# A nanobody against a halobacterial output domain: variants and their predicted effects

The target is a Halobacterial output domain-containing protein.

Target sequence: MSPSSPTSSANARSYAVIEAVATEMDVHPTELPEKLYDVVDPGSLDSLFANKTPTDGTVTFTYCDYTVTVTANGDVSLE

Starting nanobody sequence, numbered sequentially: DVQLVESGGGLVQPGGSLRLSCAASESILGSHDIAWYRQGPGEQRELVAVIFSRGGTFYADSVKGRFTISRDNAKNMVYLLMSNLRPEDTAVYYCNRGRSGPWGQGTQVTVSS

Structure prediction before any mutation:
Amino acid sequence: MSPSSPTSSANARSYAVIEAVATEMDVHPTELPEKLYDVVDPGSLDSLFANKTPTDGTVTFTYCDYTVTVTANGDVSLE
Amino acid sequence: DVQLVESGGGLVQPGGSLRLSCAASESILGSHDIAWYRQGPGEQRELVAVIFSRGGTFYADSVKGRFTISRDNAKNMVYLLMSNLRPEDTAVYYCNRGRSGPWGQGTQVTVSS
């Protein structure tokens, strides 16, 4: 069975958010006080930035007491 | 079953403002992500803004800083406040609780001098 190589960037967005917050808090991702899926639907996040139907725009939400901003180019900002 | 009804469109001059409303026949707007889409003449429907059920927002780059999506759960309403309107904002605007239908009739926004 040959592995498939999906090119979806949607999983990278969710992972990038988790890594950015964990790095900022200086903890392992498993130690974060909230799970991402409890704050935002990962499917909705995936759909907004999927390369099949890309939407240039910005998502903003609160996660682990940060204001998280995710842009279409994959940038994650925390405040 | 559940119908979303758009209203508040009209004819405005460039630089003007409108507030669109999305009303539900049942009390579901607070438990779902609600999105505004628009479709201009001869164009595909495009996503404009989303308000997520747990808080948080999305805005397309073309409208960020000019449009504000909000929700009033007591009134079971979602709003799109549109400011500094431009001719390219001319479209039929739709609200929807998902990425696909059913779609309502929409509300026409026309920005013209």

All structures and binding outcomes below are computed predictions; none has been measured.

1. The first variant carries Arg54Lys, in CDR2 of the binder. In the starting design, which is the first reference, Arg54 packs against target residues Asp38 and Val39. The variant ranks about level with the reference, which is retained. Lys54 keeps both packing contacts and adds a hydrogen bond to the backbone of Tyr37. Both side chains are long and positively charged, which probably explains why the exchange beside the acidic Asp38 changes little.

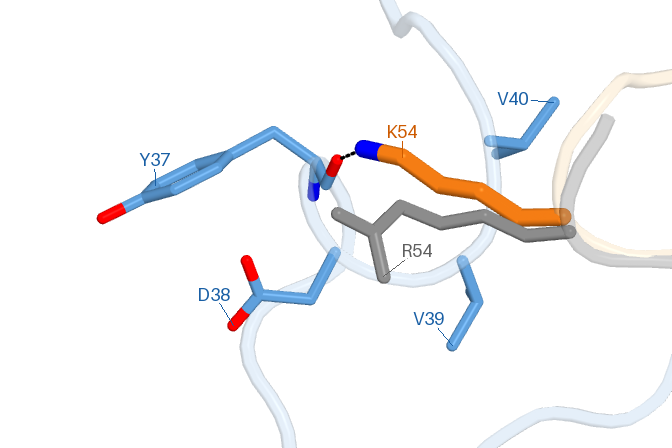
Close-up of Arg54Lys, with the old side chain in gray, the new one in orange, and target residues Tyr37, Asp38, Val39 and Val40 in blue. Only one of the repeated predictions is pictured each time, with dashes for its possible hydrogen bonds; only those that persist from model to model count as bonds in the text.

2. Thr57Ile replaces a small polar residue in CDR2 with a larger, nonpolar one. Thr57 of the binder meets the target through a backbone-backbone hydrogen bond with Thr60. Predicted binding is essentially unchanged, and the reference stays in place. Ile57 makes the same backbone bond. Because that bond does not involve the side chain, the tolerance is plausible.

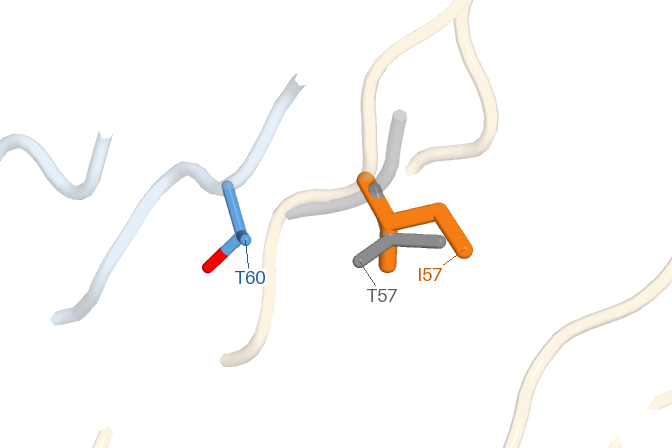
Close-up of Thr57Ile beside target residue Thr60.

3. This variant combines Phe52His + Tyr59Leu, both in CDR2. Phe52 packs on Val40 and Ser44 of the target, while Tyr59 forms a backbone-backbone hydrogen bond with Thr58. The pair ranks far lower than the reference and is not carried forward. The prediction no longer places the binder reliably, so there are no new contacts to interpret. Exchanging Phe52 for a smaller, more polar ring may cost nonpolar packing, but the two mutations cannot be separated.

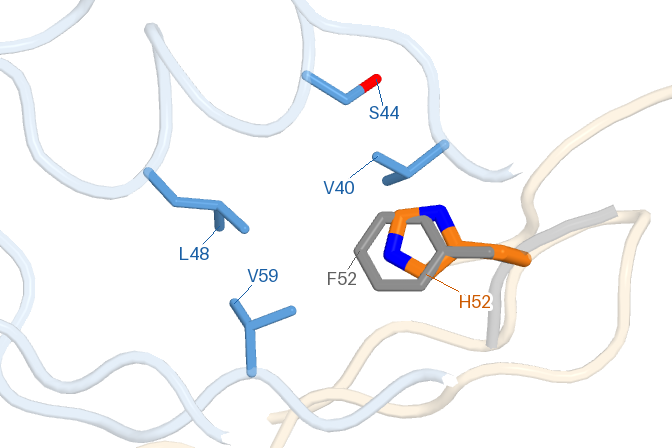
Close-up of Phe52His, with the variant laid onto the earlier design's pose, near target residues Val40, Ser44, Leu48 and Val59.

4. Phe58Tyr + Arg99Glu changes one residue in CDR2 and one in CDR3. Phe58 packs on Leu48, Thr55, Gly57, Thr58 and Val59 of the target; Arg99 makes only marginal contact with Ser47. The variant ranks higher and becomes the new reference. Tyr58 retains most of the packing, exchanges Thr55 for Phe49, and hydrogen-bonds to the backbone of Asp56. Glu99 has no lasting contact. Elsewhere, binder Asp61 gives up its backbone-backbone bond with Asp56, and its side chain bonds to the backbone of Gly57 instead. The hydroxyl that Tyr adds to the aromatic ring probably helps, although the contribution of Arg99Glu remains unresolved.

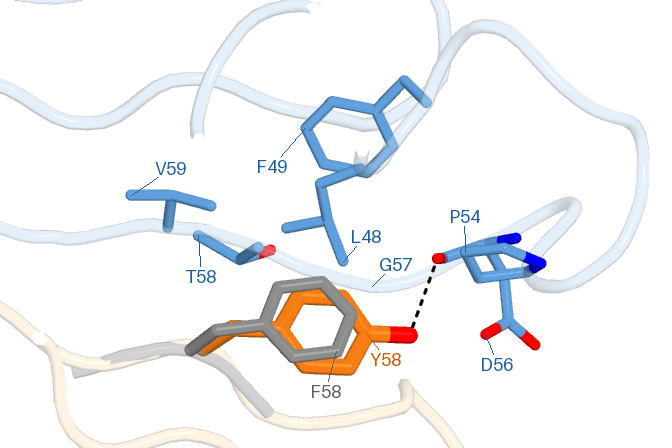
Close-up of Phe58Tyr among target residues Leu48, Phe49, Pro54, Asp56, Gly57, Thr58 and Val59.

5. Arg54Lys returns, now in the new reference and joined by Gly56Gln. Arg54 here hydrogen-bonds to the backbone of Tyr37 and packs on Asp38, Val39 and Val40. Gly56, also in CDR2, lies at the edge of contact with Thr60 and Phe61. The double variant is predicted to weaken binding greatly, so the reference does not change. No dependable binding pose emerges. Since Arg54Lys alone is nearly neutral in the starting design, the bulk and polarity of Gln56 are the likelier problem, but the changed background leaves this open.

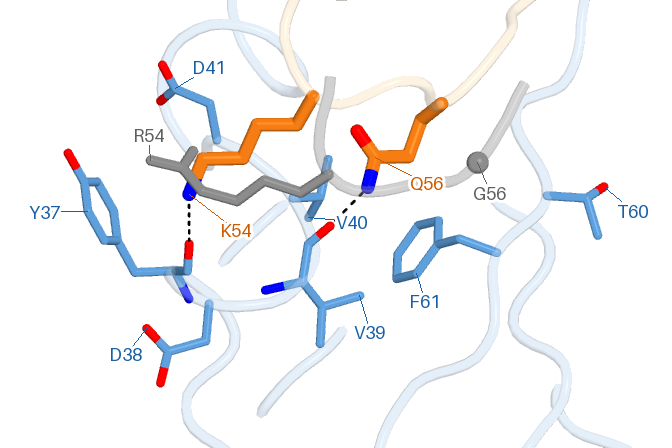
Close-up of Arg54Lys + Gly56Gln, with target residues Tyr37, Asp38, Val39, Val40, Asp41, Thr60 and Phe61.

6. Gly56Gln + Tyr59Asn alters two more CDR2 residues together. Gly56 has only slight contact with target residues Thr60 and Phe61, and Tyr59 shares a backbone-backbone hydrogen bond with Thr58. This variant, too, ranks far below the reference, which is kept. Its predicted placement is too uncertain to yield contacts. A large polar side chain at position 56 may suit the neighboring Phe61 poorly, yet the loss of the Tyr59 ring could contribute equally.

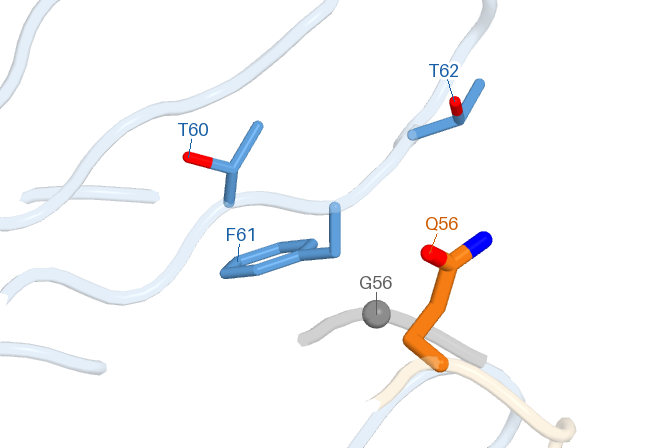
Close-up of Gly56Gln near target residues Thr60, Phe61 and Thr62.

7. Gly55Ile + Tyr58Asp places a bulky nonpolar residue and an acidic one in CDR2. Gly55 lies lightly against Val39 and Val40 of the target. Tyr58 packs on Leu48, Phe49, Gly57, Thr58 and Val59 and hydrogen-bonds to the backbone of Asp56. Predicted binding falls sharply, leaving the reference unchanged. The model does not settle on a trustworthy interface. Asp58 would lack the aromatic ring and bring negative charge near Asp56, a plausible cause, though Gly55Ile is not tested separately.

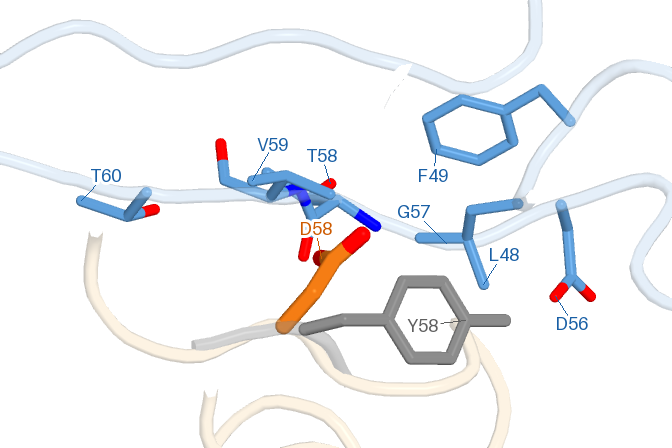
Close-up of Tyr58Asp, with the variant laid onto the earlier design's pose, near target residues Leu48, Phe49, Asp56, Gly57, Thr58, Val59 and Thr60.

8. Phe52Leu is a single mutation in CDR2, exchanging an aromatic side chain for a smaller aliphatic one. In the reference, Phe52 packs on target residues Ser44 and Val59. The variant ranks far lower, and the reference is retained. The binder shifts in its predicted pose, leaving Leu52 with only light contacts to Val40, Ser44, Leu48 and Val59. Tyr58 also loses its hydrogen bond to the backbone of Asp56. Leu is still nonpolar, so the missing size and aromaticity are the probable cause.

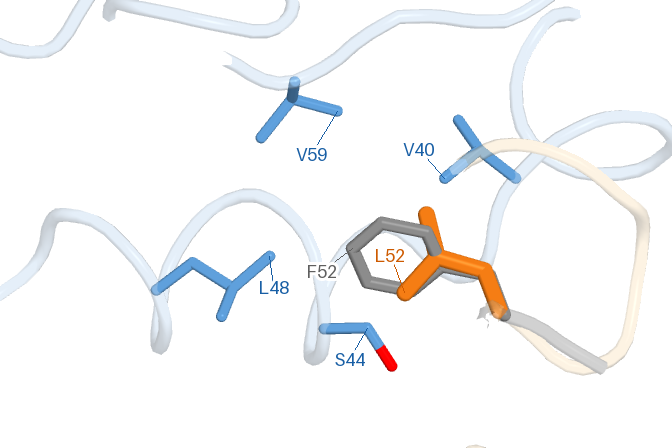
Close-up of Phe52Leu with target residues Val40, Ser44, Leu48 and Val59.

9. Asp33Thr + Arg54Gln changes CDR1 and CDR2 at once. Asp33 hydrogen-bonds to Ser44 of the target; Arg54 hydrogen-bonds to the backbone of Tyr37 and packs on Asp38, Val39 and Val40. The variant is predicted to weaken binding by a large margin and is set aside. Thr33 makes no stable contact. Gln54 packs on Val39 and Val40 and hydrogen-bonds to the backbone of Val40, but no longer reaches Tyr37 or Asp38. Both exchanges remove a charge and an existing contact, and their separate costs are unknown.

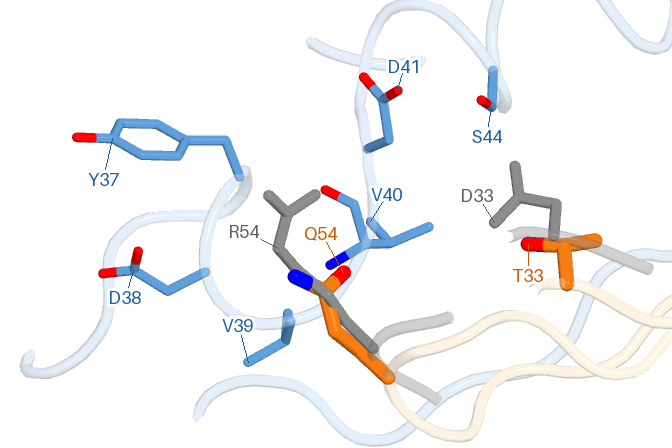
Close-up of Arg54Gln + Asp33Thr, with target residues Tyr37, Asp38, Val39, Val40, Asp41 and Ser44.

10. Tyr58Gln tests position 58 alone. The Tyr side chain packs on target residues Leu48, Phe49, Gly57, Thr58 and Val59 and hydrogen-bonds to the backbone of Asp56. With Gln, the variant ranks far lower, and the reference stands. No reliable pose is predicted. Gln can hydrogen-bond but has no aromatic ring, which suggests that polarity alone does not meet the needs of this mostly nonpolar contact.

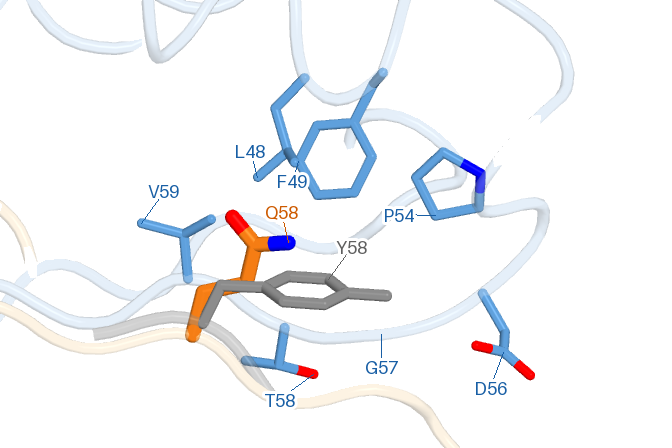
Close-up of Tyr58Gln, with the variant laid onto the earlier design's pose, near target residues Leu48, Phe49, Pro54, Asp56, Gly57, Thr58 and Val59.

11. Tyr58Asn + Tyr59Asp replaces two neighboring CDR2 aromatics with smaller polar residues. Tyr58 supplies the packing and hydrogen bond described above, and Tyr59 contributes a backbone-backbone bond with Thr58 of the target. The outcome is a large predicted loss, so neither mutation is carried forward. The modelled interface is not dependable enough to show replacement contacts. Losing the Tyr58 ring is a likely factor, while the effect of Tyr59Asp cannot be isolated.

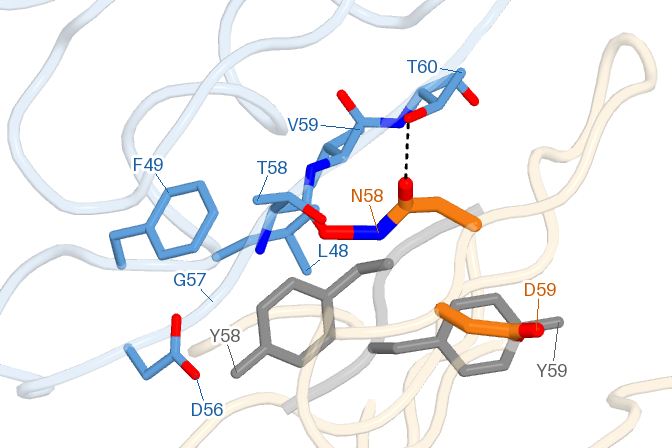
Close-up of Tyr58Asn + Tyr59Asp near target residues Leu48, Phe49, Asp56, Gly57, Thr58, Val59 and Thr60.

12. Arg54Glu + Tyr58Glu introduces two acidic side chains in CDR2. Arg54 touches target residues Tyr37, Asp38, Val39 and Val40, while Tyr58 packs around Leu48 and Phe49 and bonds to the backbone of Asp56. The variant ranks far below the reference, which remains in use. The binder has no clearly predicted position on the target. Negative charge near Asp38 and Asp56 is expected to be unfavorable, but the pair does not show which mutation costs more.

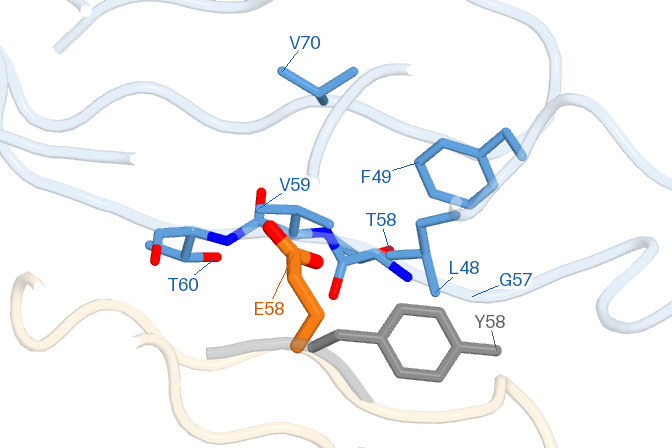
Close-up of Tyr58Glu, with the variant laid onto the earlier design's pose, near target residues Leu48, Phe49, Gly57, Thr58, Val59, Thr60 and Val70.

13. Tyr58His preserves an aromatic ring at position 58 but makes it smaller and more polar. The Tyr being replaced packs on Leu48, Phe49, Gly57, Thr58 and Val59 of the target and hydrogen-bonds to the backbone of Asp56. Binding is predicted to weaken severely, and the reference is unchanged. Again, no pose is clear enough to assign contacts. Aromaticity alone therefore appears insufficient; the smaller, more polar ring probably packs less well.

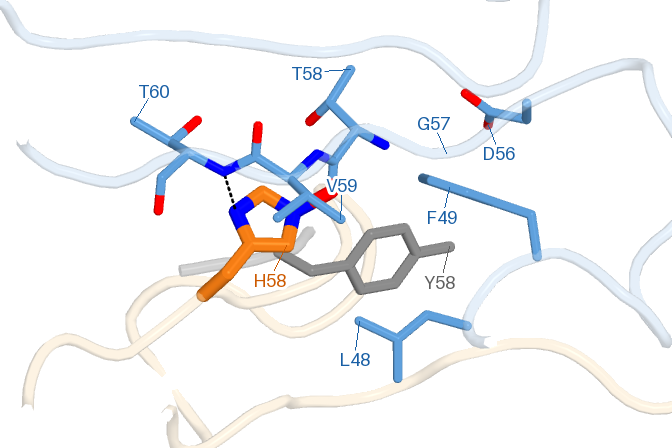
Close-up of Tyr58His with target residues Leu48, Phe49, Asp56, Gly57, Thr58, Val59 and Thr60.

14. Tyr58Ile puts a nonpolar, branched side chain at the same position, in place of the Tyr ring and its hydrogen bond to the backbone of target Asp56. The variant ranks far lower and does not displace the reference. Its placement on the target is uncertain. Ile is hydrophobic but lacks both the ring and the hydroxyl, so nonpolar character by itself does not seem to replace Tyr.

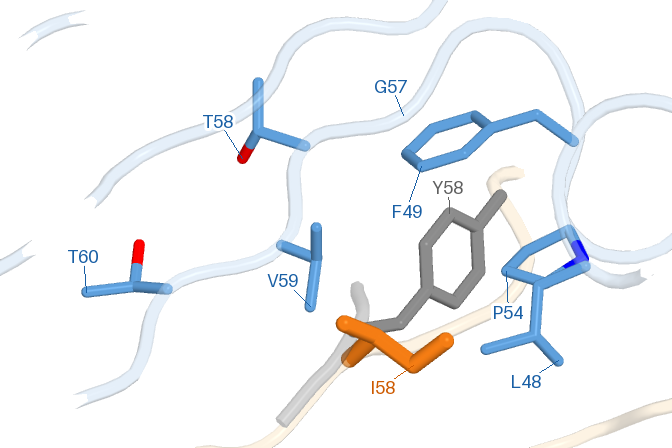
Close-up of Tyr58Ile near target residues Leu48, Phe49, Pro54, Gly57, Thr58, Val59 and Thr60.

15. Thr57Tyr + Tyr58Thr swaps the identities of two adjacent CDR2 residues. Thr57 has its backbone-backbone bond with target Thr60, and Tyr58 its broad packing and hydrogen bond to the Asp56 backbone. The swap is predicted to weaken binding strongly, so the reference is kept. No trustworthy contacts can be read from the model. Thr58 retains a hydroxyl but is much smaller than Tyr and has no ring, a probable handicap; the effect of Tyr57 remains unknown.

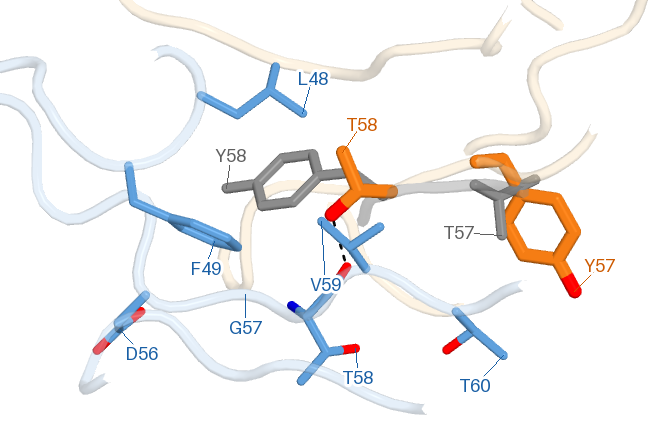
Close-up of Tyr58Thr + Thr57Tyr near target residues Leu48, Phe49, Asp56, Gly57, Thr58, Val59 and Thr60.

16. Arg54Val isolates a change at position 54, replacing a long, charged side chain with a short, nonpolar one. Arg54 hydrogen-bonds to the backbone of Tyr37 and packs on target residues Asp38, Val39 and Val40. This variant ranks far lower, and Arg54 stays in the reference. Val54 still packs on Val39 and Val40 but loses Tyr37 and Asp38. The missing length and positive charge near the acidic Asp38 likely account for much of the loss.

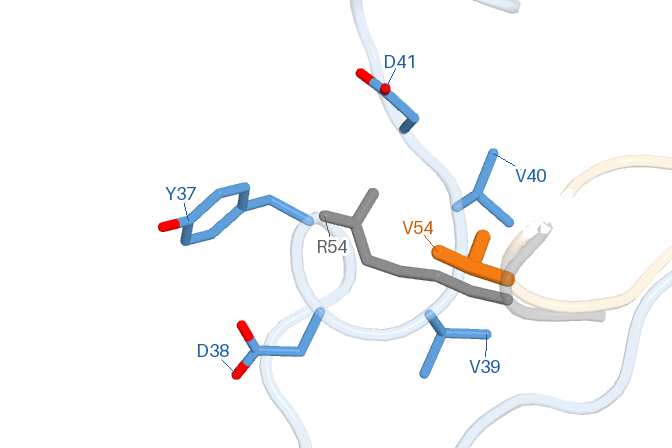
Close-up of Arg54Val with target residues Tyr37, Asp38, Val39, Val40 and Asp41.

17. Asp33Met + Phe52Met places flexible, nonpolar side chains in CDR1 and CDR2. Asp33 hydrogen-bonds to target Ser44, and Phe52 packs on Ser44 and Val59. Together the mutations are predicted to weaken binding by a wide margin, and the reference is retained. The model gives no firm binding pose. Met cannot replace the charge of Asp33 or the aromatic ring of Phe52, but the data do not divide the loss between them.

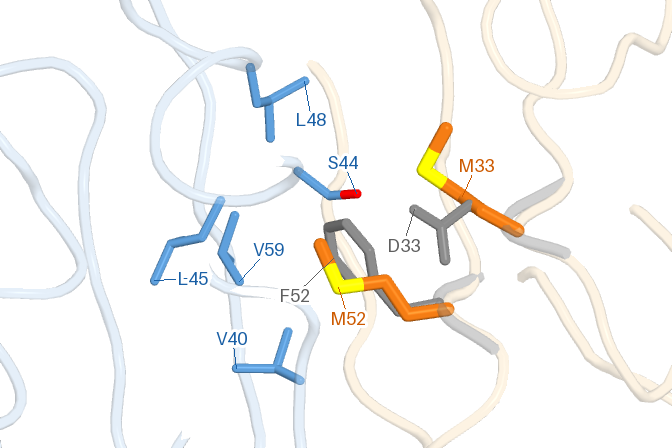
Close-up of Phe52Met + Asp33Met, with the variant laid onto the earlier design's pose, near target residues Val40, Ser44, Leu45, Leu48 and Val59.

18. Gly56Ala adds a single methyl group in CDR2. Gly56 of the reference only grazes target residues Thr60 and Phe61. The variant ranks higher and replaces the reference. Ala56 now packs on Val40 and Phe61. A small nonpolar side chain beside two hydrophobic target residues offers a likely explanation for the predicted gain.

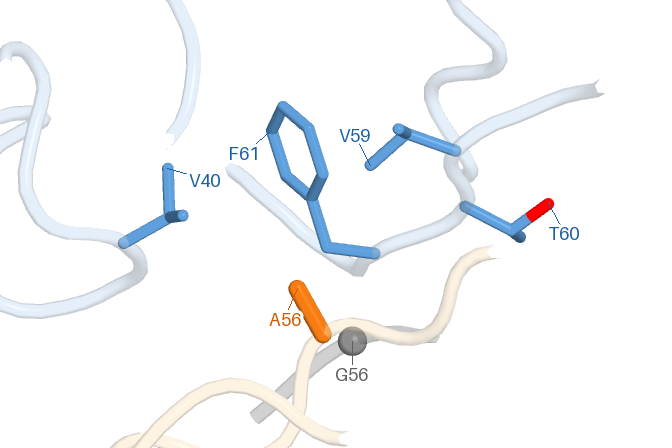
Close-up of Gly56Ala near target residues Val40, Val59, Thr60 and Phe61.

The best design overall is this last reference, which carries Phe58Tyr, Arg99Glu and Gly56Ala and ranks far higher than the starting design.

Final nanobody sequence: DVQLVESGGGLVQPGGSLRLSCAASESILGSHDIAWYRQGPGEQRELVAVIFSRGATYYADSVKGRFTISRDNAKNMVYLLMSNLRPEDTAVYYCNRGESGPWGQGTQVTVSS

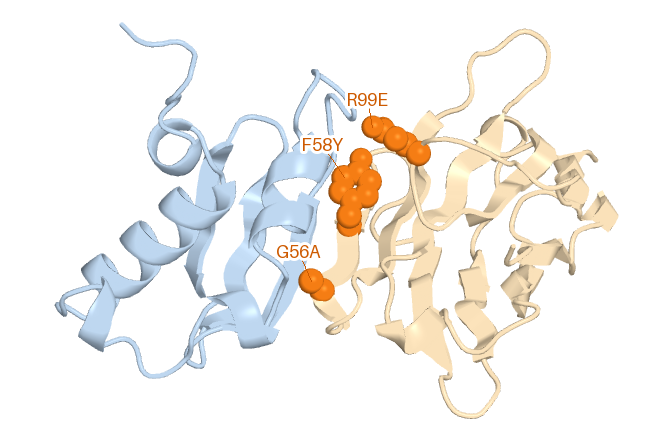
The whole final complex, with the target in pale blue, the binder in pale orange, and the side chains that differ from the start shown as orange spheres.

**What this target wants from a binder**

The predictions favor a CDR2-centered interface. Position 58 needs a large aromatic side chain: Phe serves in the starting design, and Tyr is present in the higher-ranked designs, where it adds a hydrogen bond to the backbone of target Asp56. His, Ile and Gln each fail there as single mutations. Asp, Glu, Asn and Thr also accompany large losses, though always with a second mutation.

Position 52 favors Phe against Val40 and Ser44; Leu alone is much worse, and the paired His and Met variants agree without proving the point. Position 54 favors a long, positively charged side chain near Tyr37 and Asp38. Arg is the safest choice, Lys is neutral alone in the starting design, and Val is poor. Gln and Glu appear only in losing pairs.

Position 56 favors small, nonpolar Ala beside Val40 and Phe61, while Gln is doubtful because it was tested only in combination. Asp33 is worth keeping for its hydrogen bond to Ser44, although no variant isolates its value. Thr57 and Tyr59 contribute backbone bonds; Ile is tolerated at 57, but changes at 59 occur only in losing pairs. The effect of Glu99 is likewise unresolved.

The main things to avoid are a smaller or nonaromatic side chain at position 58, loss of the Phe ring at 52, and loss of positive charge at 54. Added negative charge near Asp38 or Asp56 is also best avoided, as a caution drawn from paired mutations.